Researcher: The target is a bacterial SCP2 domain-containing protein.

Target sequence: MTAATRAPSAQAWADAFAEASNTDPEIQAHGKYFTCSYLLDATERSYVVEVQSGRVTNVAVDPGPLDVAYDFAIRASAETWRGFGEPVPAPMFHGIWAATFQRDMRLEGKVLVLMQNLRCITRQIELLRVVGAPV

Starting minibinder: SAKRRVREAYDKLVEAIERGESEDELQELLEEYLDAIHDVQDEYYEKHGDGGDPEFARFLRKLYYRAIEFIYVILRLIEERQ

Modeller: All structures and binding outcomes here are predicted, not measured.

Researcher: In the binder's second helix, H38 touches target L118 and R119 and hydrogen-bonds to M115's backbone. Loop residue D50 has a backbone hydrogen bond with target Y33. Is predicted binding gained or reduced with H38V+D50P?

Modeller: Gained, by a wide margin, making this the reference. V38 keeps the L118 and R119 contacts, and P50 rests against Y33. Both hydrogen bonds go, so nonpolar packing may matter more here, though either replacement could be responsible.

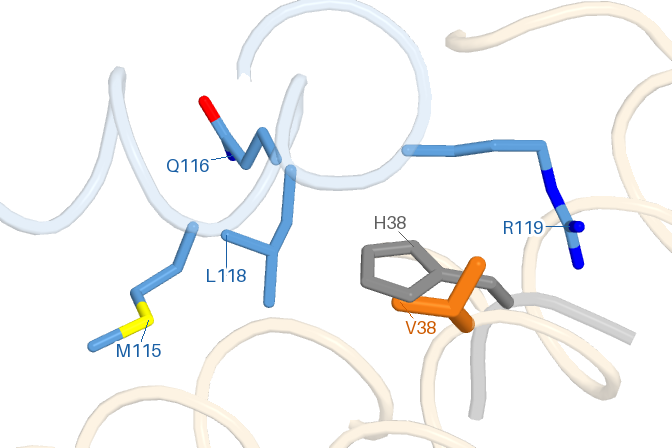
H38V near target M115, L118 and R119, with the old side chain gray, the new one orange and target residues blue. Each close-up shows one of several predicted models, with close polar atoms joined by dashes; some don't hold up in repeat predictions, and the text doesn't count them.

Researcher: I68, in the binder's third helix, contacts target V111 and M115. Is I68L expected to increase affinity?

Modeller: No, a large decrease is expected. Leucine reaches the same residues, so contacts don't explain it. Isoleucine's branching may simply fit better.

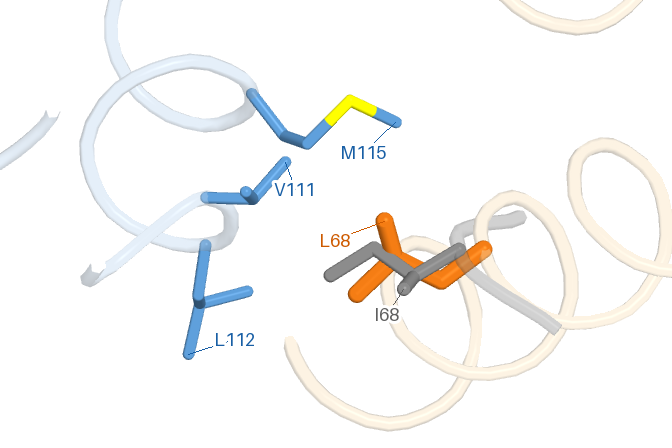
I68L beside target V111, L112 and M115.

Researcher: Binder Q41 hydrogen-bonds to target Q116's backbone, while V40 and L77 make no lasting contact. Does V40L+Q41H+I68V+L77I reduce binding?

Modeller: Yes, sharply, in the prediction. H41 loses the hydrogen bond, the shorter V68 loses M115, and positions 40 and 77 stay uninvolved. Either loss could contribute.

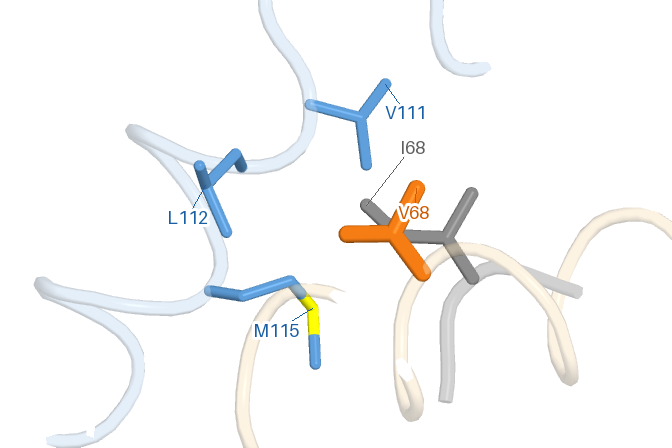
I68V beside target V111, L112 and M115.

Researcher: Binder L30, I71 and I74 touch target F101, and I71 also meets W97. Would you expect L30V+I68R+I71W+I74S to help engagement?

Modeller: No, it should hinder it badly. No reliable pose emerges, so new contacts are unknown. Putting charge and polarity against a greasy surface is a plausible cause.

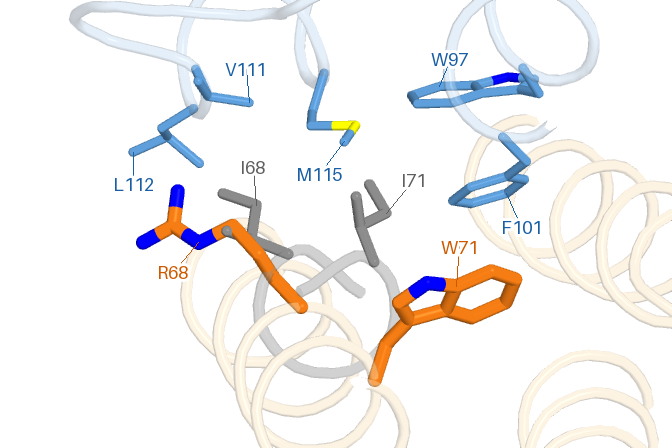
I68R and I71W overlaid on the reference pose, near target W97, F101, V111 and M115.

Researcher: Binder Y64 lies against target L112, M115 and Q116. Is Q41E+P50D+Y64F+I68V, which also alters the Q116, Y33 and V111 contacts, tighter or looser than the reference?

Modeller: Much looser, as modelled. Its placement is too uncertain to blame any one replacement.

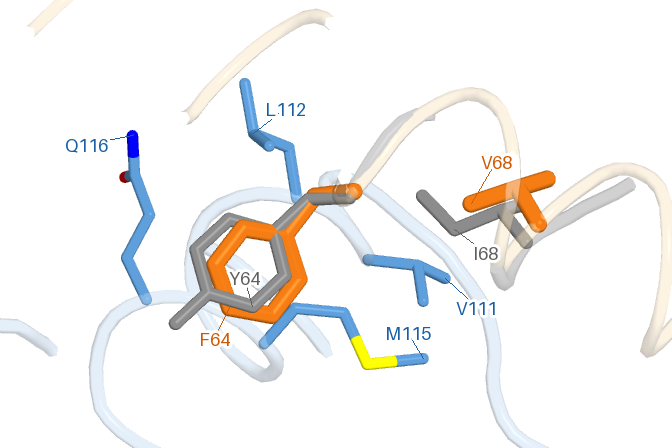
Y64F and I68V overlaid on the reference pose, near target V111, L112, M115 and Q116.

Researcher: Binder E31 touches target W97. Where does E31W+Q41T, again changing Q116's partner, stand?

Modeller: Far behind in predicted binding, again without a trustworthy pose. Tryptophan may crowd W97, or threonine may be too short to reach Q116.

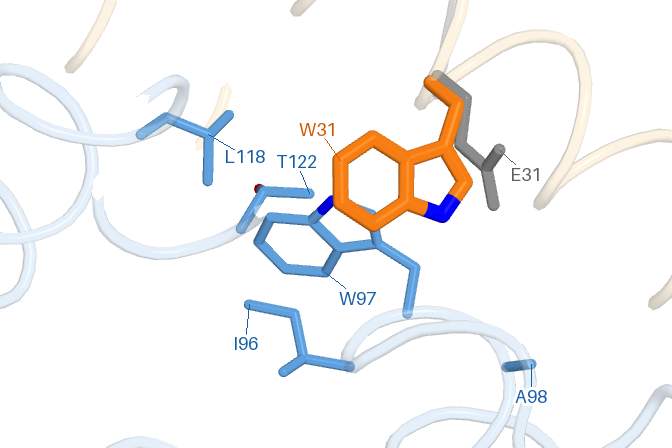
E31W overlaid on the reference pose, near target W97, A98 and L118.

Researcher: Take Y64F alone, against target L112, M115 and Q116. Is binding gained or reduced?

Modeller: Gained, the prediction says, and this becomes the reference. F64 keeps all three neighbours, and binder I71 now reaches M115. Dropping the hydroxyl probably suits this largely nonpolar patch.

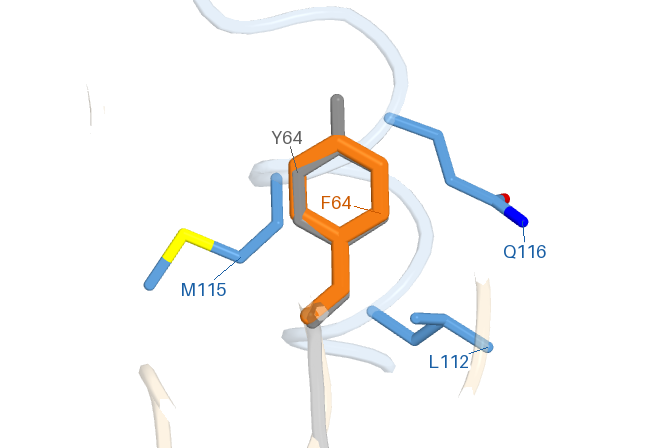
Y64F beside target L112, M115 and Q116.

Researcher: Binder L34 contacts target W97, M115 and L118, while Y45 and P50 meet Y33. I68 now touches L112 too. Is L34F+Y45R+P50D+I68V expected to increase affinity?

Modeller: No, a decrease is expected. All four keep their partners and D50 regains its backbone hydrogen bond, leaving the cause unclear. Every mutant with I68V has fallen behind, though always alongside other replacements.

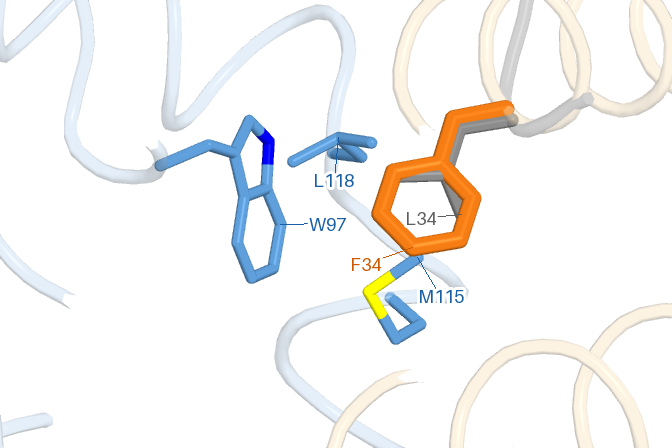
L34F beside target W97, M115 and L118.

Researcher: Binder L30 touches target F101, and R61 touches L112. Does L30F+R61Q reduce binding?

Modeller: No, predicted binding holds, and the reference stays. F30 adds W97 and Q61 keeps L112, but binder I71 loses F101, possibly offsetting the extra packing.

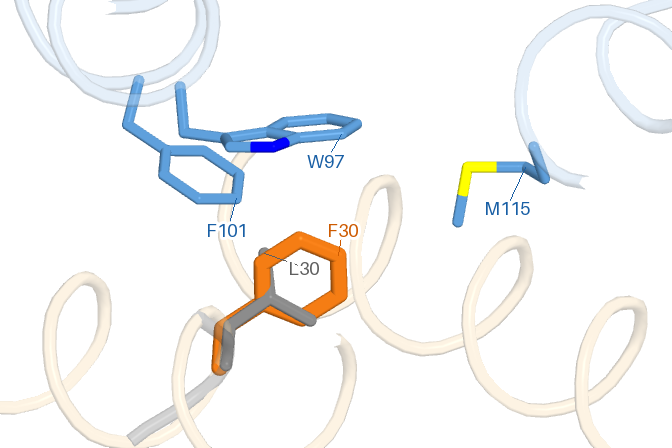
L30F beside target W97, F101 and M115.

Researcher: Binder Y65 contacts target L112, I71 meets W97, F101 and M115, and L75 meets T100 and F101. Would you expect L30F+Y65E+I71F+L75K to help?

Modeller: Yes, it should, and it becomes the reference. F30 again adds W97. F71 spans W97, T100, F101 and L107, while binder A67 picks up M115. E65 leaves the interface, and K75 retains only F101. The two new rings may cover the target's aromatic patch better, but neither is isolated.

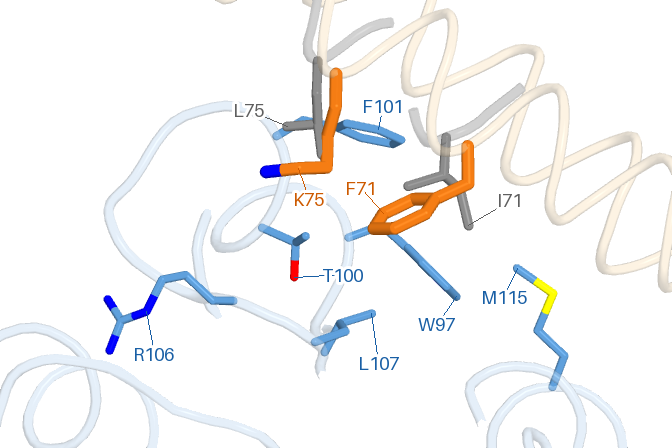
I71F and L75K near target W97, T100, F101 and L107.

Researcher: Binder V38 sits against target L118 and R119, and K75 against F101. Is V38Q+K75F tighter or looser?

Modeller: Looser, by prediction, despite added contacts. Q38 hydrogen-bonds to R119's backbone, F75 reaches R106, and binder D35 forms a salt bridge with R119. However, A67 loses M115. Position 38 may prefer a compact nonpolar residue, though F75 could share the blame.

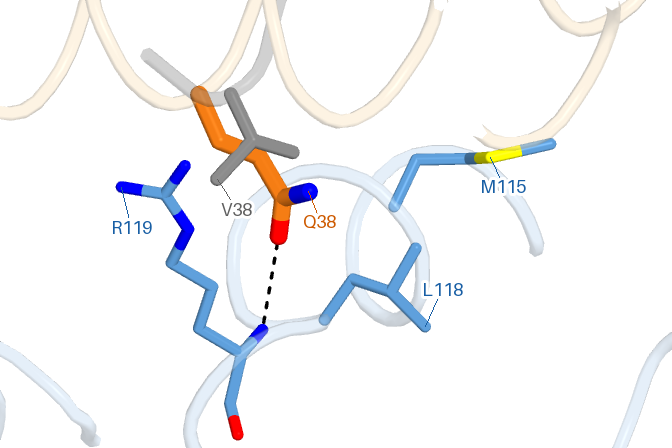
V38Q beside target M115, L118 and R119.

Researcher: Binder Y72 only grazes target V111. Where does Y72Q+K75R, also changing that F101 contact, stand?

Modeller: Level in predicted binding, so the reference stays. Q72 makes no lasting contact and R75 keeps F101. Arginine, like lysine, offers a long stalk for packing.

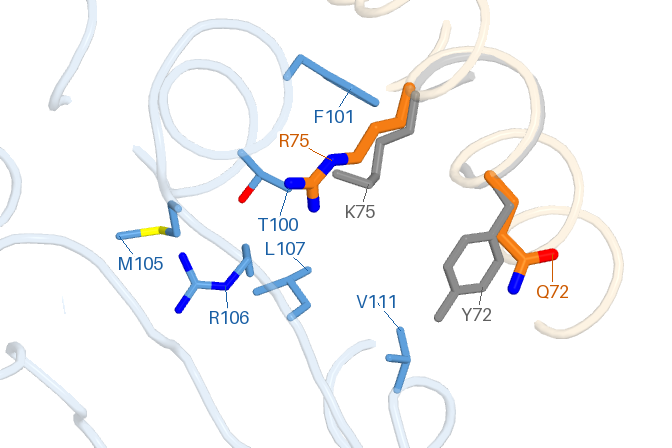
Y72Q and K75R near target T100, F101 and V111.

Researcher: Binder D24 hydrogen-bonds to target Q102. Is binding gained or reduced with D24N?

Modeller: Neither, it's predicted to be unchanged. Asparagine keeps the bond, so the charge seems unnecessary.

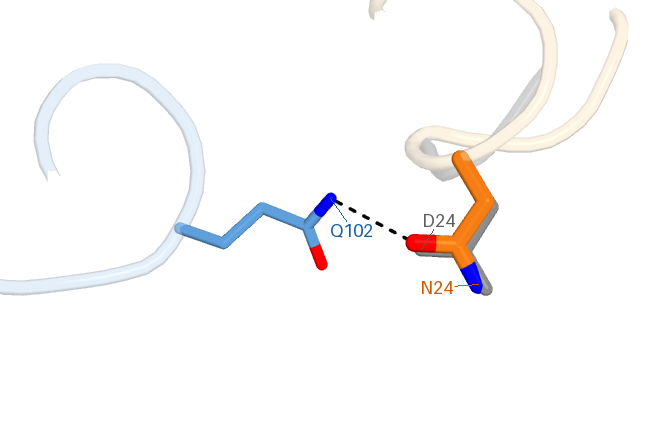
D24N beside target Q102.

Researcher: Binder L34 and F64 both touch target M115, while I74 and I78 touch F101. Is L34M+F64E+I74F+I78V expected to increase affinity?

Modeller: No, a steep drop is expected. M34 and F74 keep their partners, but E64 abandons L112 and M115, and V78 hardly reaches F101. Binder D39 also loses its salt bridge with R119. Swapping a ring for a charge at 64 is my main suspect, though it isn't isolated.

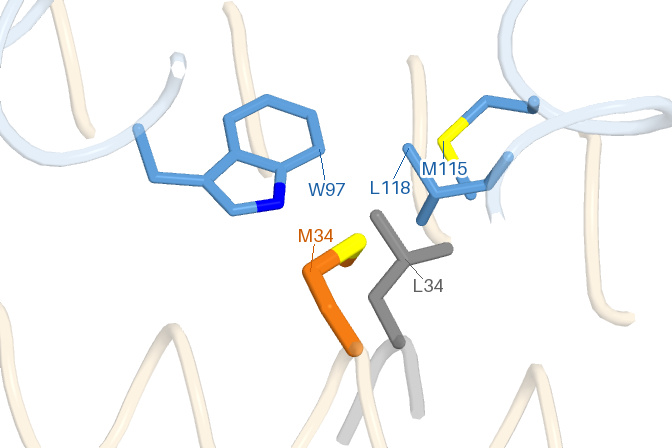
L34M beside target W97, M115 and L118.

Researcher: Back to binder D24 and its bond with target Q102. Does D24K reduce binding?

Modeller: No, modelled binding holds. The bond disappears, while binder K75 gains one to target T100's backbone. Position 24 appears tolerant.

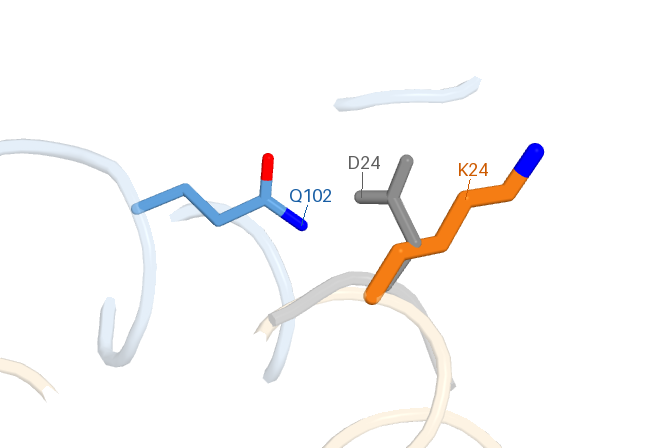
D24K beside target Q102.

Researcher: Binder F64 and I68 share target L112 and M115. Would you expect F64Y+I68Y to help?

Modeller: No, it should hinder engagement greatly. Y64 loses L112, and both Y68 and binder A67 lose M115. This restores the less favored hydroxyl at 64, and the bulky ring at 68 probably disturbs a close fit.

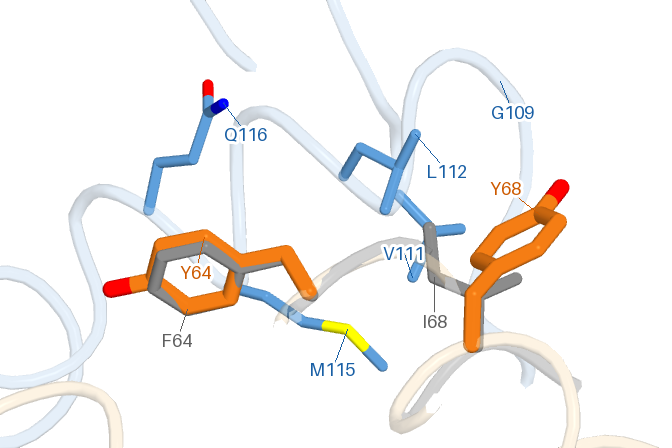
F64Y and I68Y near target V111, L112, M115 and Q116.

Researcher: Which design is best overall?

Modeller: The one carrying L30F+H38V+D50P+Y64F+Y65E+I71F+L75K. Its modelled interface is confident, and its predicted binding far exceeds the starting design's.

Final sequence: SAKRRVREAYDKLVEAIERGESEDELQELFEEYLDAIVDVQDEYYEKHGPGGDPEFARFLRKLFERAIEFFYVIKRLIEERQ

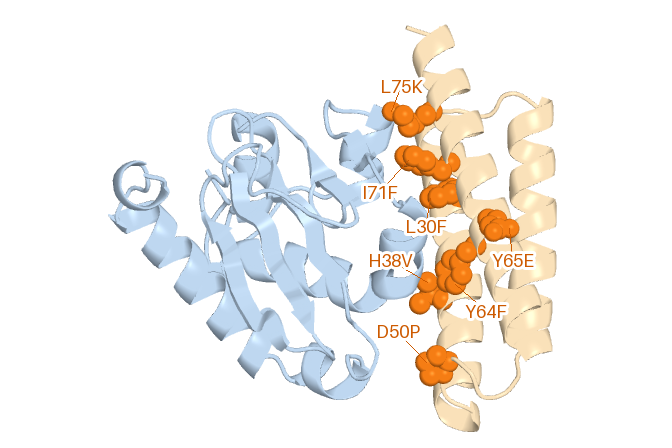
The final complex, with the target pale blue, the binder pale orange and side chains differing from the start as orange spheres.

Researcher: What does this target want from a binder?

Modeller: The predictions favor close nonpolar packing from two helices. Binder F30, L34 and F71 cover target W97, with F30, F71, I74 and I78 meeting F101. Against target V111, L112 and M115, the clearest preferences are phenylalanine over tyrosine at binder position 64 and isoleucine at 68. V38 against target L118 and P50 against Y33 are favored as a pair.

The best design also keeps binder Q41 bonded to target Q116's backbone, and D39 and D42 paired with R119, though none is tested alone. Binder position 24 tolerates either charge, and 75 accepts lysine or arginine.

The predictions argue against reshaping I68, even to leucine, and more tentatively against replacing Q41 or putting charge into the nonpolar core. Extra hydrogen bonds alone don't ensure better predicted binding.